Designing a nanobody against a Microvirga receiver domain

An aspartate in a loop of the target, a response regulator receiver domain protein from Microvirga lotononidis, holds out a negative charge at a site built largely from the two ends of the chain. The structures and outcomes that follow all come from computation, and none has been checked at the bench.

Target: MGSSLPCNVLIVEDEVMISMLIHDMLHEQGCGIVGPVTSLDQALLLATQSAIDVALLDINVGGSSIYPVADMLRSRNIPFVFYSGHDSNILPSRFQDTLMLRKPFSRQDLVAKLDEALGVER

Starting nanobody: QVQLVQSGGGLVQAGGSLRLSCAASVRNFRIFRRGWYRQAPGKQRELVADITGNGNANYADSGKGRFTISRDNAKNTVYLQMNRLKPEDTAVYYCHARSLDRGLPDAWGQGTQVTVSS

Modelled complex:
């Protein structure tokens, strides 16, 4: 039995307006949304338990670093993209090569970055 | 639409090996996950292995340690190498692709019979 399951995207973003914009962009692409969540604790819970194909992670959520969530996703072989509003991105060495999405971004930018993270074939 | 064409399969003695191939012949569609499923008579179709475009592979317990999924991006082809085959591996094997494109169903190959004799 074939299923038309969407690509499930975890969104971790604590600014409501930005979170809603990302949600709308991904919904228009036909993605399933896990979250959005605004706290590290809820993000970690979802990263541990939910079916996720790719994650979009704000580097700083609620004043806390996202890195424990990224570590959990990596342990599950789930790709992720960090996103950031400014160019001061001092990352731990284990994340130096992680894909990054810079604010501001278009729908095209978001889709291209998620495609890169997933290794999408064309 | 994504079209998946399988090759490989057939009859093999227990302990033997087979390699299944699955070429995708579609352009302008965004495939993010390829995989192999199998269905034995009287059983539901079950996952054997899948792989993302960036090479992250996952395996069902039944084939872990014996089966390897791999991809050749230049040929748009995914392979399932099956070693140390057992009679219980006998099934029809289907390759599978999931698309990011809105509203498209999962794509399936035509199926290939693998029969492992004791």
């Amino acid at each position: 039995m074939g299923s038309s399951l969407p690509c499930n995207v975890l969104i971790v973003e604590d600014e409501v307006m930005i979170s809603m914009l990302i949600h709308d962009m991904l919904h228009e692409q036909g993605c399933g949304i896990v979250g959005p969540v605004t706290s590290l604790d809820q993000a970690l819970l979802l990263a541990t338990q939910s079916a996720i194909d790719v994650a979009l992670l704000d580097i700083n959520v609620g004043g806390s670093s996202i890195y424990p969530v990224a570590d959990m996703l990596r342990s599950r072989n789930i790709p992720f993209v960090f996103y950031s509003g400014h160019d001061s991105n001092i990352l731990p060495s284990r994340f130096q090569d992680t894909l990054m999405l810079r604010k501001p971004f278009s729908r095209q930018d978001l889709v291209a970055k998620l495609d890169e993270a997933l290794g999408v074939e064309r | 639409q994504v079209q998946l064409v399988q090759s490989g399969g057939g009859l093999v003695q227990a302990g033997g090996s087979l390699r299944l191939s699955c070429a995708a012949s579609v352009r302008n569609f965004r495939i993010f996950r390829r995989g192999w499923y199998r269905q034995a008579p009287g059983k539901q179709r079950e996952l054997v292995a899948d792989i993302t475009g960036n090479g992250n592979a996952n395996y069902a317990d039944s084939g872990k340690g014996r089966f390897t999924i791999s991809r050749d991006n230049a040929k748009n082809t995914v392979y399932l190498q099956m070693n140390r085959l057992k009679p219980e591996d006998t099934a029809v094997y289907y390759c599978h692709a999931r698309s990011l494109d809105r509203g498209l169903p999962d794509a399936w190959g035509q199926g290939t019979q693998v029969t492992v004799s004791s």

Numbering runs sequentially along each chain, without an antibody scheme. That aspartate is Asp53, and the binder also meets the target's acidic Asp115 and Glu121 and its nonpolar Cys7, Leu118 and Val120. Each design is compared with the baseline, the best so far, which is initially the starting nanobody.

1. Q: If R33I were the only difference from the baseline, would predicted binding remain the same? A: No, it would fall sharply. The binder's Arg33, in CDR1, forms a salt bridge with the target's Asp53, which isoleucine cannot do. The variant has no reliable placement on the target, so we cannot tell whether that bridge or some other role of the arginine matters.

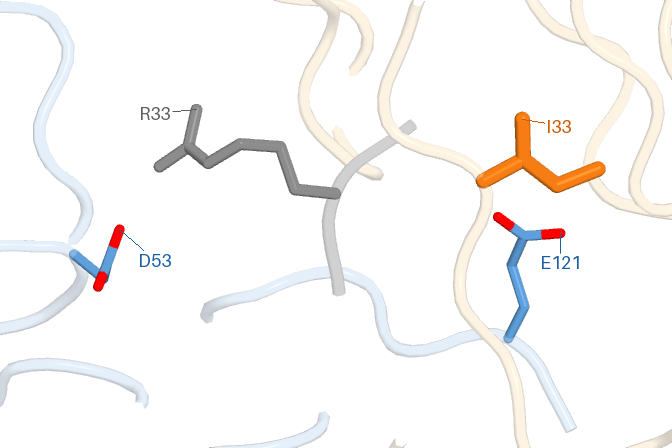
R33I laid onto the baseline pose near target Asp53 and Glu121, with the old side chain gray, the new one orange and target residues blue. In every panel, a dashed line is a polar contact in that particular model; the description keeps to bonds found in a majority of the models.

2. Q: Can you help me understand how F32R affects recognition of the target? A: Predicted recognition suffers. Phe32 in CDR1 rests against the target's Cys7, Asp53 and Leu118, and with arginine the binding arrangement becomes uncertain. Despite the nearby acid, this spot probably suits a nonpolar ring better than a charge.

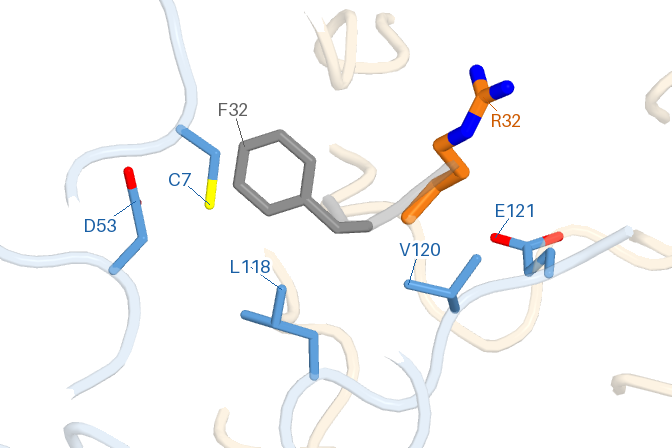
F32R laid onto the baseline pose, with target Cys7, Asp53 and Leu118.

3. Q: Tighter or looser binding after L100R and R102K? A: Tighter, by prediction. In CDR3, Arg100 keeps leucine's contacts with the target's Cys7 and Leu118, gives up Val120, and adds a salt bridge to Asp115. Lys102 loses a hydrogen bond to the backbone of target His27 but lies against Gln29 and Gly30. Elsewhere, binder Arg30 no longer sits close to the like-charged target Arg122. The new bridge is a plausible cause, though neither substitution is tested alone. Both enter the baseline.

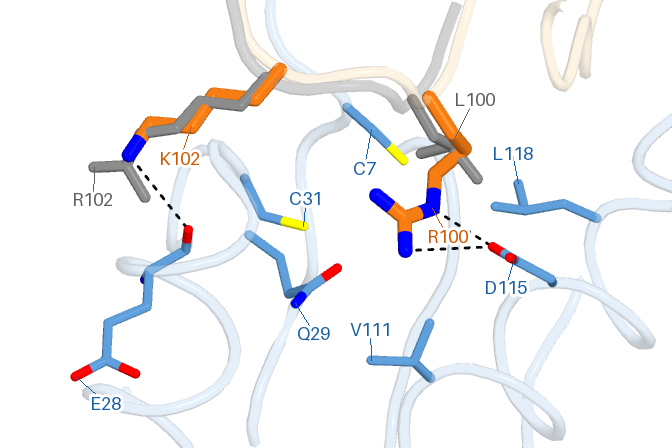
L100R and R102K, with target Cys7, Gln29, Asp115 and Leu118.

4. Q: If F32W, N56S and G103F were the only differences, would modelled binding hold steady? A: No, it would drop steeply, leaving no dependable pose. Tryptophan enlarges the ring at a well-surrounded position, whereas the binder's Asn56 and Gly103 only graze the target's Asn77 and Ser4, respectively. Crowding at position 32 is possible, but the three effects cannot be separated here.

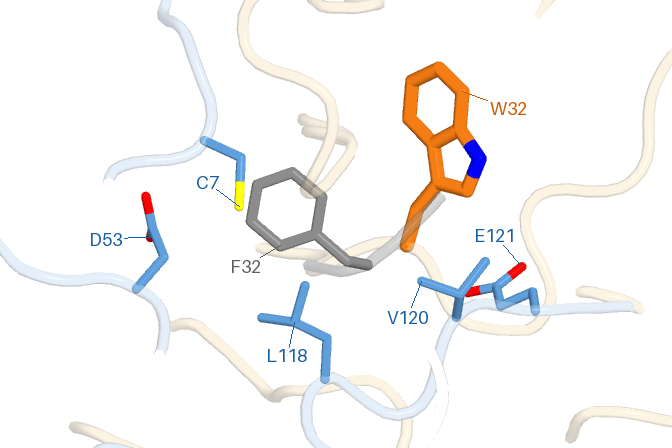
F32W laid onto the baseline pose, with target Cys7, Asp53 and Leu118.

5. Q: How about R30Y: what does it do to recognition? A: Predicted recognition suffers badly, and the complex is no longer well defined. Arg30 in CDR1 pairs with the target's Asp115 and leans on Val120. Tyrosine removes the charge and replaces a flexible chain with a broad, rigid ring, and either change might be responsible.

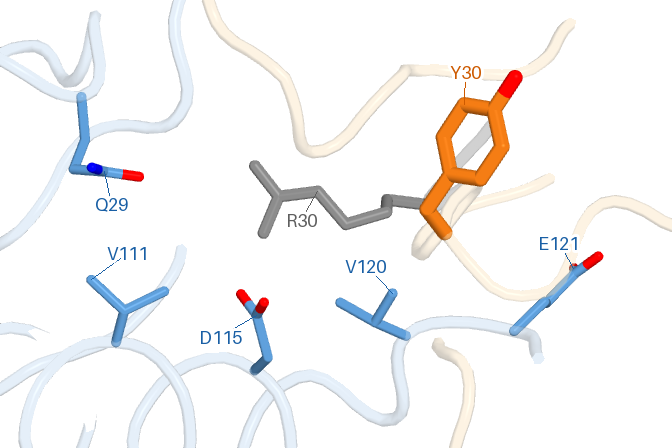
R30Y laid onto the baseline pose, with target Asp115 and Val120.

6. Q: Tighter or looser after T52S with R98L? A: Much looser in the prediction, with no trustworthy placement. Thr52 in CDR2 only brushes the target's Leu118, but Arg98 in CDR3 forms a salt bridge with Asp53 and a hydrogen bond to the backbone of Pro6. Leucine's side chain can supply neither, making it the likelier cause.

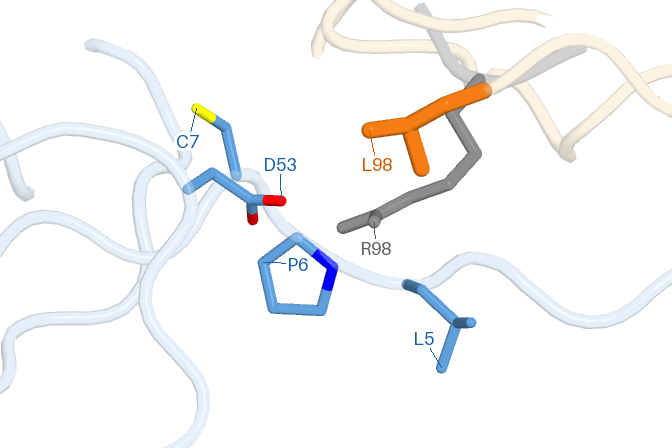
R98L laid onto the baseline pose, with target Pro6 and Asp53.

7. Q: If T52S were the only difference, would predicted binding remain the same? A: No, it would increase. Serine, one methyl group smaller, lightly touches the target's Leu118 and Gly119, and binder Phe32 now reaches Val120, perhaps because the loops settle differently. Binder Asp106 loses a backbone hydrogen bond to target Ser3, and Arg33 loses its bridge to Asp53, so that bridge alone hardly explains design 1. T52S joins the baseline, and R98L looks responsible for the loss in design 6.

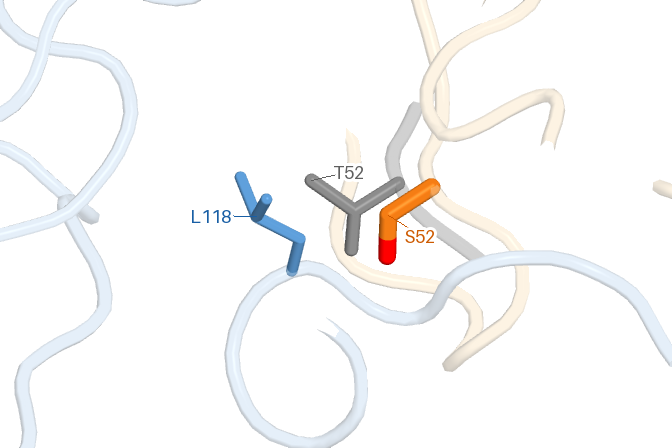
T52S beside target Leu118.

8. Q: I wonder, what do I31G, N54F and N58E do to recognition? A: Modelled recognition deteriorates greatly, and no clear pose emerges. The binder's Ile31 lies against target Glu121, with a hydrogen bond between their backbones; glycine removes the side chain and may loosen the loop. In CDR2, Asn54 rests on target Gly119 and Asn58 hydrogen-bonds to Asn77. Added bulk at the former, or negative charge at the latter, could also contribute.

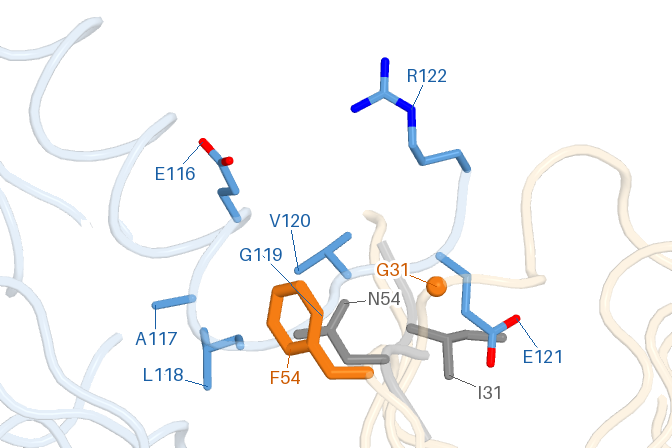
N54F and I31G laid onto the baseline pose, with target Gly119 and Glu121.

9. Q: Tighter or looser after N54D and N56L? A: Far looser, according to the model, and the binder shifts. Asp54 only skims the target's Val120, where asparagine rested on Gly119, and Leu56 cannot keep the hydrogen bond to Asn77. Binder Phe32 also loses Val120, and Asn58 loses Asn77. This edge seems to prefer neutral polar groups, although the two substitutions remain entangled.

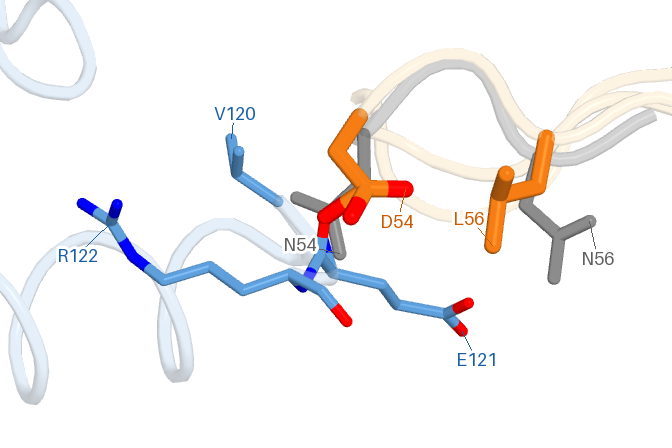
N54D and N56L, with the old binder laid onto the new pose near target Val120, Glu121 and Arg122.

10. Q: If only R98D and K102R changed, would predicted binding stay level? A: No, it would decrease greatly, with the placement left in doubt. Aspartate puts a negative charge where binder Arg98 paired with the target's Asp53. K102R, beside target Gln29 and Gly30, merely restores the starting residue, so the charge reversal is the stronger suspect.

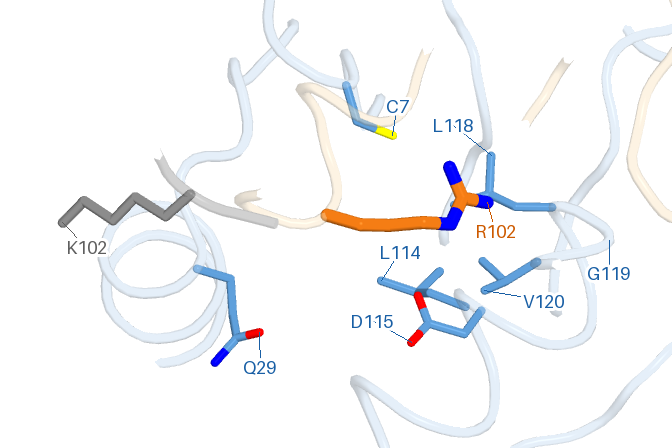
K102R laid onto the baseline pose, with target Cys7, Gln29 and Asp115.

11. Q: Help me with F32P, N54A and P105G: how does recognition respond? A: It is predicted to suffer severely, and the model finds no convincing arrangement. Proline removes the ring that covers the target's Cys7, Asp53, Leu118 and Val120, and constrains the backbone. Alanine shortens the side chain against target Gly119, and glycine frees a CDR3 position that scarcely meets Ser4. Losing Phe32 may matter most, but this design cannot establish that.

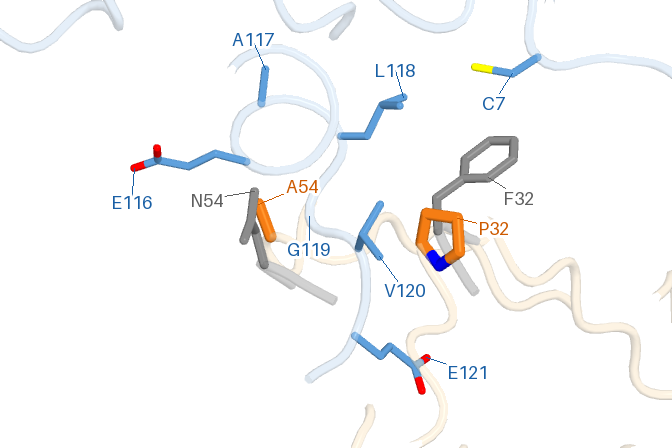
F32P and N54A laid onto the baseline pose, with target Cys7, Leu118, Gly119 and Val120.

12. Q: Tighter or looser after R100G and L104N? A: The prediction is much looser. Without a side chain, binder position 100 loses the target's Cys7 and Leu118 and the bridge to Asp115. Asn104 grazes target Ser4 just as leucine did, and a new contact between binder Arg34 and target Glu121 does not compensate. The lost contacts point toward R100G.

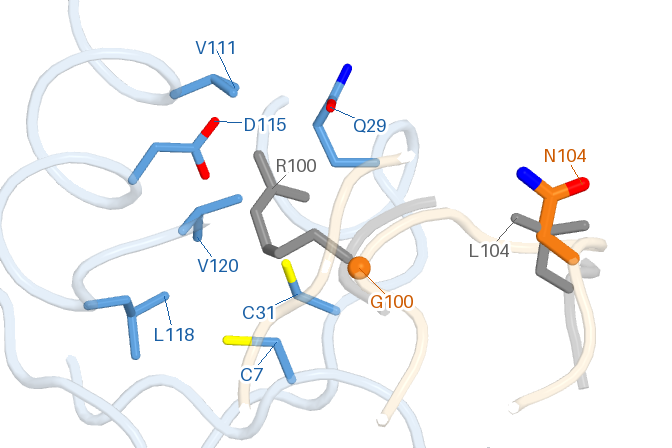
R100G and L104N, with target Cys7, Asp115 and Leu118.

13. Q: If F32R, P105K and D106L were the only differences, would modelled binding be unchanged? A: No, it would fall a long way, with no secure pose. The binder's Pro105 and Asp106 make only glancing contact around target Ser4, while arginine again displaces the central ring. That echoes design 2, though the CDR3 substitutions may add to the loss.

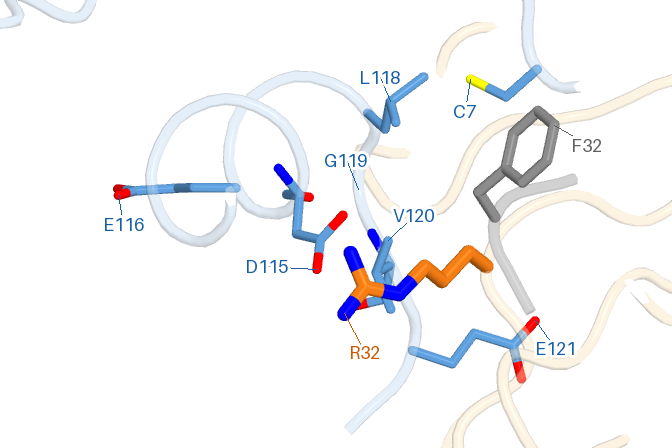
F32R laid onto the baseline pose, with target Cys7, Leu118 and Val120.

14. Q: Could you explain the effect of R98E on recognition? A: Predicted recognition suffers greatly, and the binder has no settled position. Glutamate cannot donate arginine's hydrogen bond to the target's Pro6 backbone, and should repel Asp53. Together with the leucine and aspartate variants, this suggests that position 98 needs a positively charged donor.

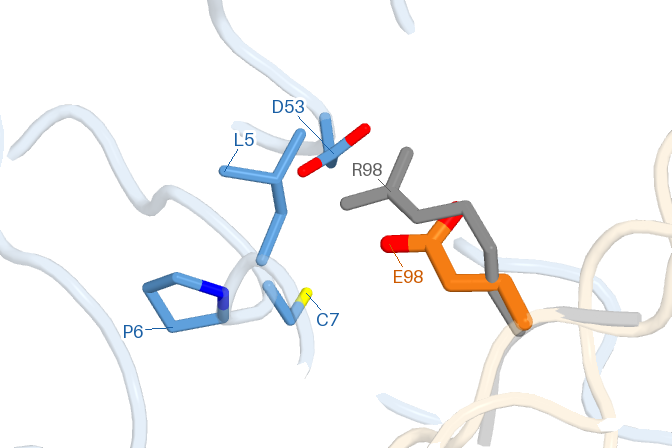
R98E laid onto the baseline pose, with target Pro6 and Asp53.

15. Q: Tighter or looser after L104N? A: Neither, really, as far as the prediction goes. The binder's Leu104 hardly reaches target Ser4, and asparagine makes no lasting contact, so little is at stake. The baseline keeps leucine, and the loss in design 12 now looks attributable to R100G.

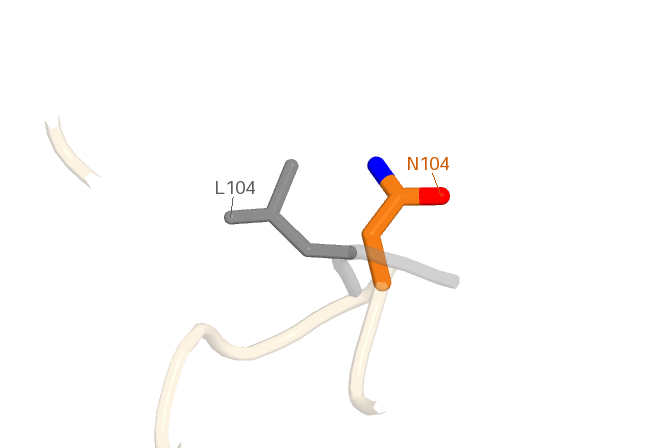
L104N, with no target residue close enough to draw.

16. Q: If G103D were the only difference, would predicted binding remain the same? A: No, it would drop sharply, and the pose becomes unreliable. The binder's Gly103 has no steady contact with the target, so the contacts do not explain this. An effect on the shape of CDR3 in this particular sequence is conceivable.

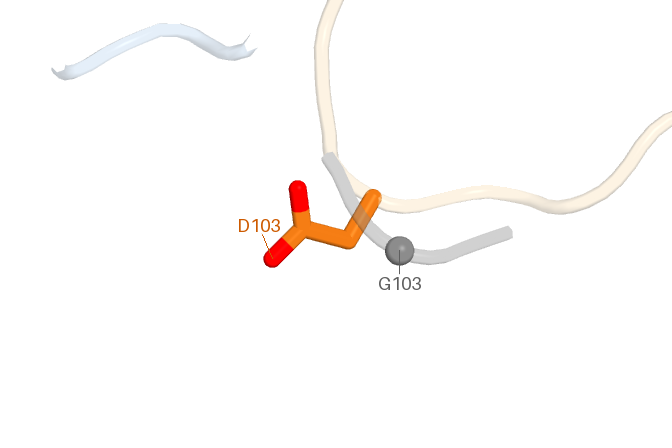
G103D laid onto the baseline pose, with no target residue close enough to draw.

17. Q: I wonder how F29V and R100L affect recognition? A: Modelled recognition suffers. Leu100 keeps the target's Cys7 and Leu118 but forfeits the Asp115 bridge. In CDR1, Val29 brushes target Glu121 and Arg122, where phenylalanine had no steady contact. Binder Arg30 again approaches the like-charged Arg122, and the Phe32 contact with target Val120 disappears. This fits a preference for arginine at 100, though F29V may contribute.

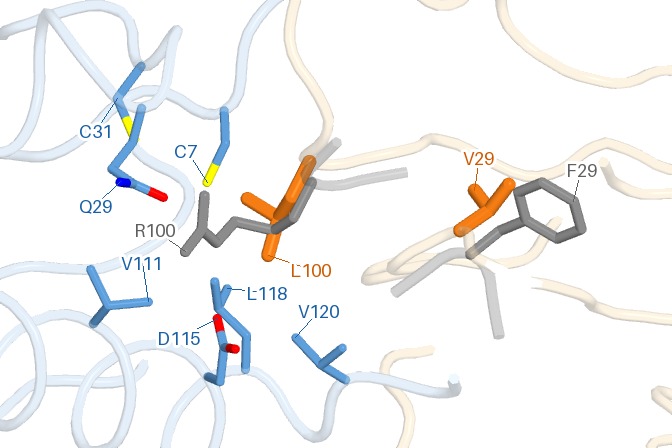
R100L and F29V, with target Cys7, Asp115 and Leu118.

18. Q: Tighter or looser after F32W alone? A: Much looser by prediction, with no credible placement. Tryptophan is aromatic too, but probably too large for the space phenylalanine occupies among the target's Cys7, Asp53, Leu118 and Val120. It could account for design 4 by itself.

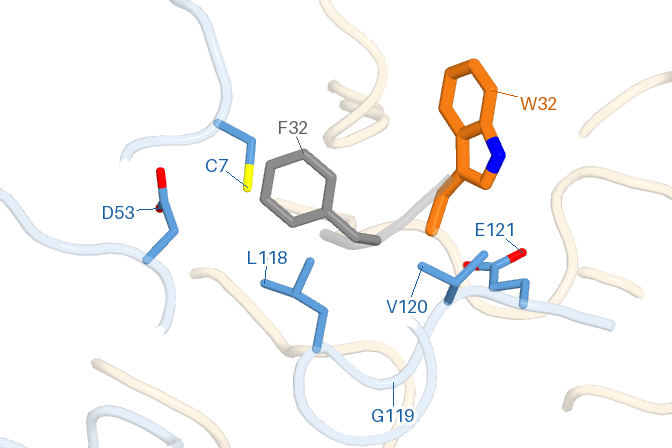
F32W laid onto the baseline pose, with target Cys7, Asp53, Leu118 and Val120.

19. Q: If F29A, R30L and G103D were the only differences, would predicted binding remain the same? A: No, it would increase. Leu30 keeps the contact with target Val120 but gives up the Asp115 bridge, which suggests that tyrosine's difficulty was its shape more than the lost charge. Binder Arg100 now lies against Asp115 instead of Leu118, and Asp106 meets target Ser3. Neither Ala29 nor Asp103 holds a steady contact, and the contacts do not explain why G103D is tolerated here but not alone. No single substitution can take the credit, and all three enter the baseline.

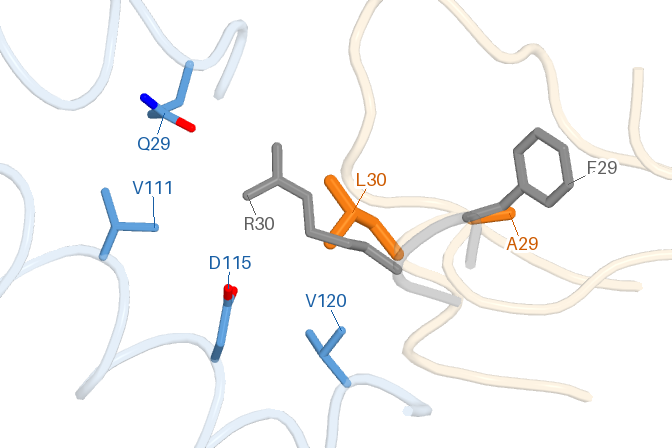
R30L and F29A, with target Asp115 and Val120.

Design 19 is the best overall. It carries F29A, R30L, T52S, L100R, R102K and G103D, has a confidently modelled interface, and is predicted to bind far better than the starting nanobody.

Final nanobody: QVQLVQSGGGLVQAGGSLRLSCAASVRNALIFRRGWYRQAPGKQRELVADISGNGNANYADSGKGRFTISRDNAKNTVYLQMNRLKPEDTAVYYCHARSRDKDLPDAWGQGTQVTVSS

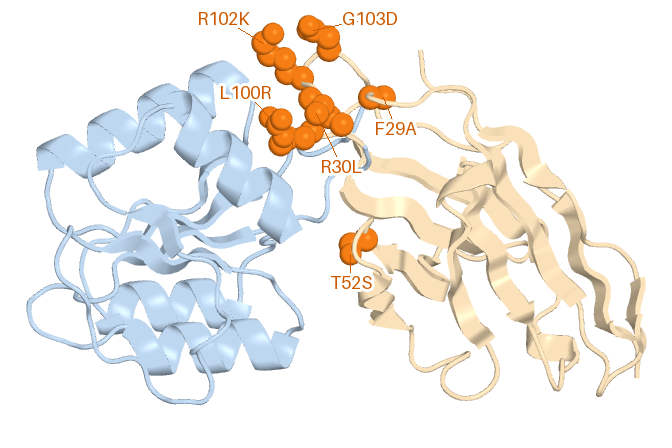
The whole final complex, with the target pale blue, the binder pale orange and side chains that differ from the start as orange spheres.

What, then, does this target want? The predictions favor a nonpolar centre bordered by positive charges. Binder Phe32 covers the target's Cys7, Leu118 and Val120, and Leu30 also rests on Val120. Arg98 pairs with target Asp53 and bonds to the Pro6 backbone, while Arg100 pairs with Asp115 and bonds to Gln29. The binder's Arg34 and framework Arg71 meet target Glu121, although neither is varied here.

Around that centre, the predictions favor keeping the binder's Ile31 against target Glu121, a small serine at 52, neutral polar residues at 54, 56 and 58, and Arg33, even without its salt bridge. Position 104 tolerates asparagine. They argue against tryptophan or arginine at 32, tyrosine at 30, an acid or leucine at 98, and glycine at 100. Aspartate at 103 is favored only in the company of Ala29 and Leu30, so it should not be carried over on its own.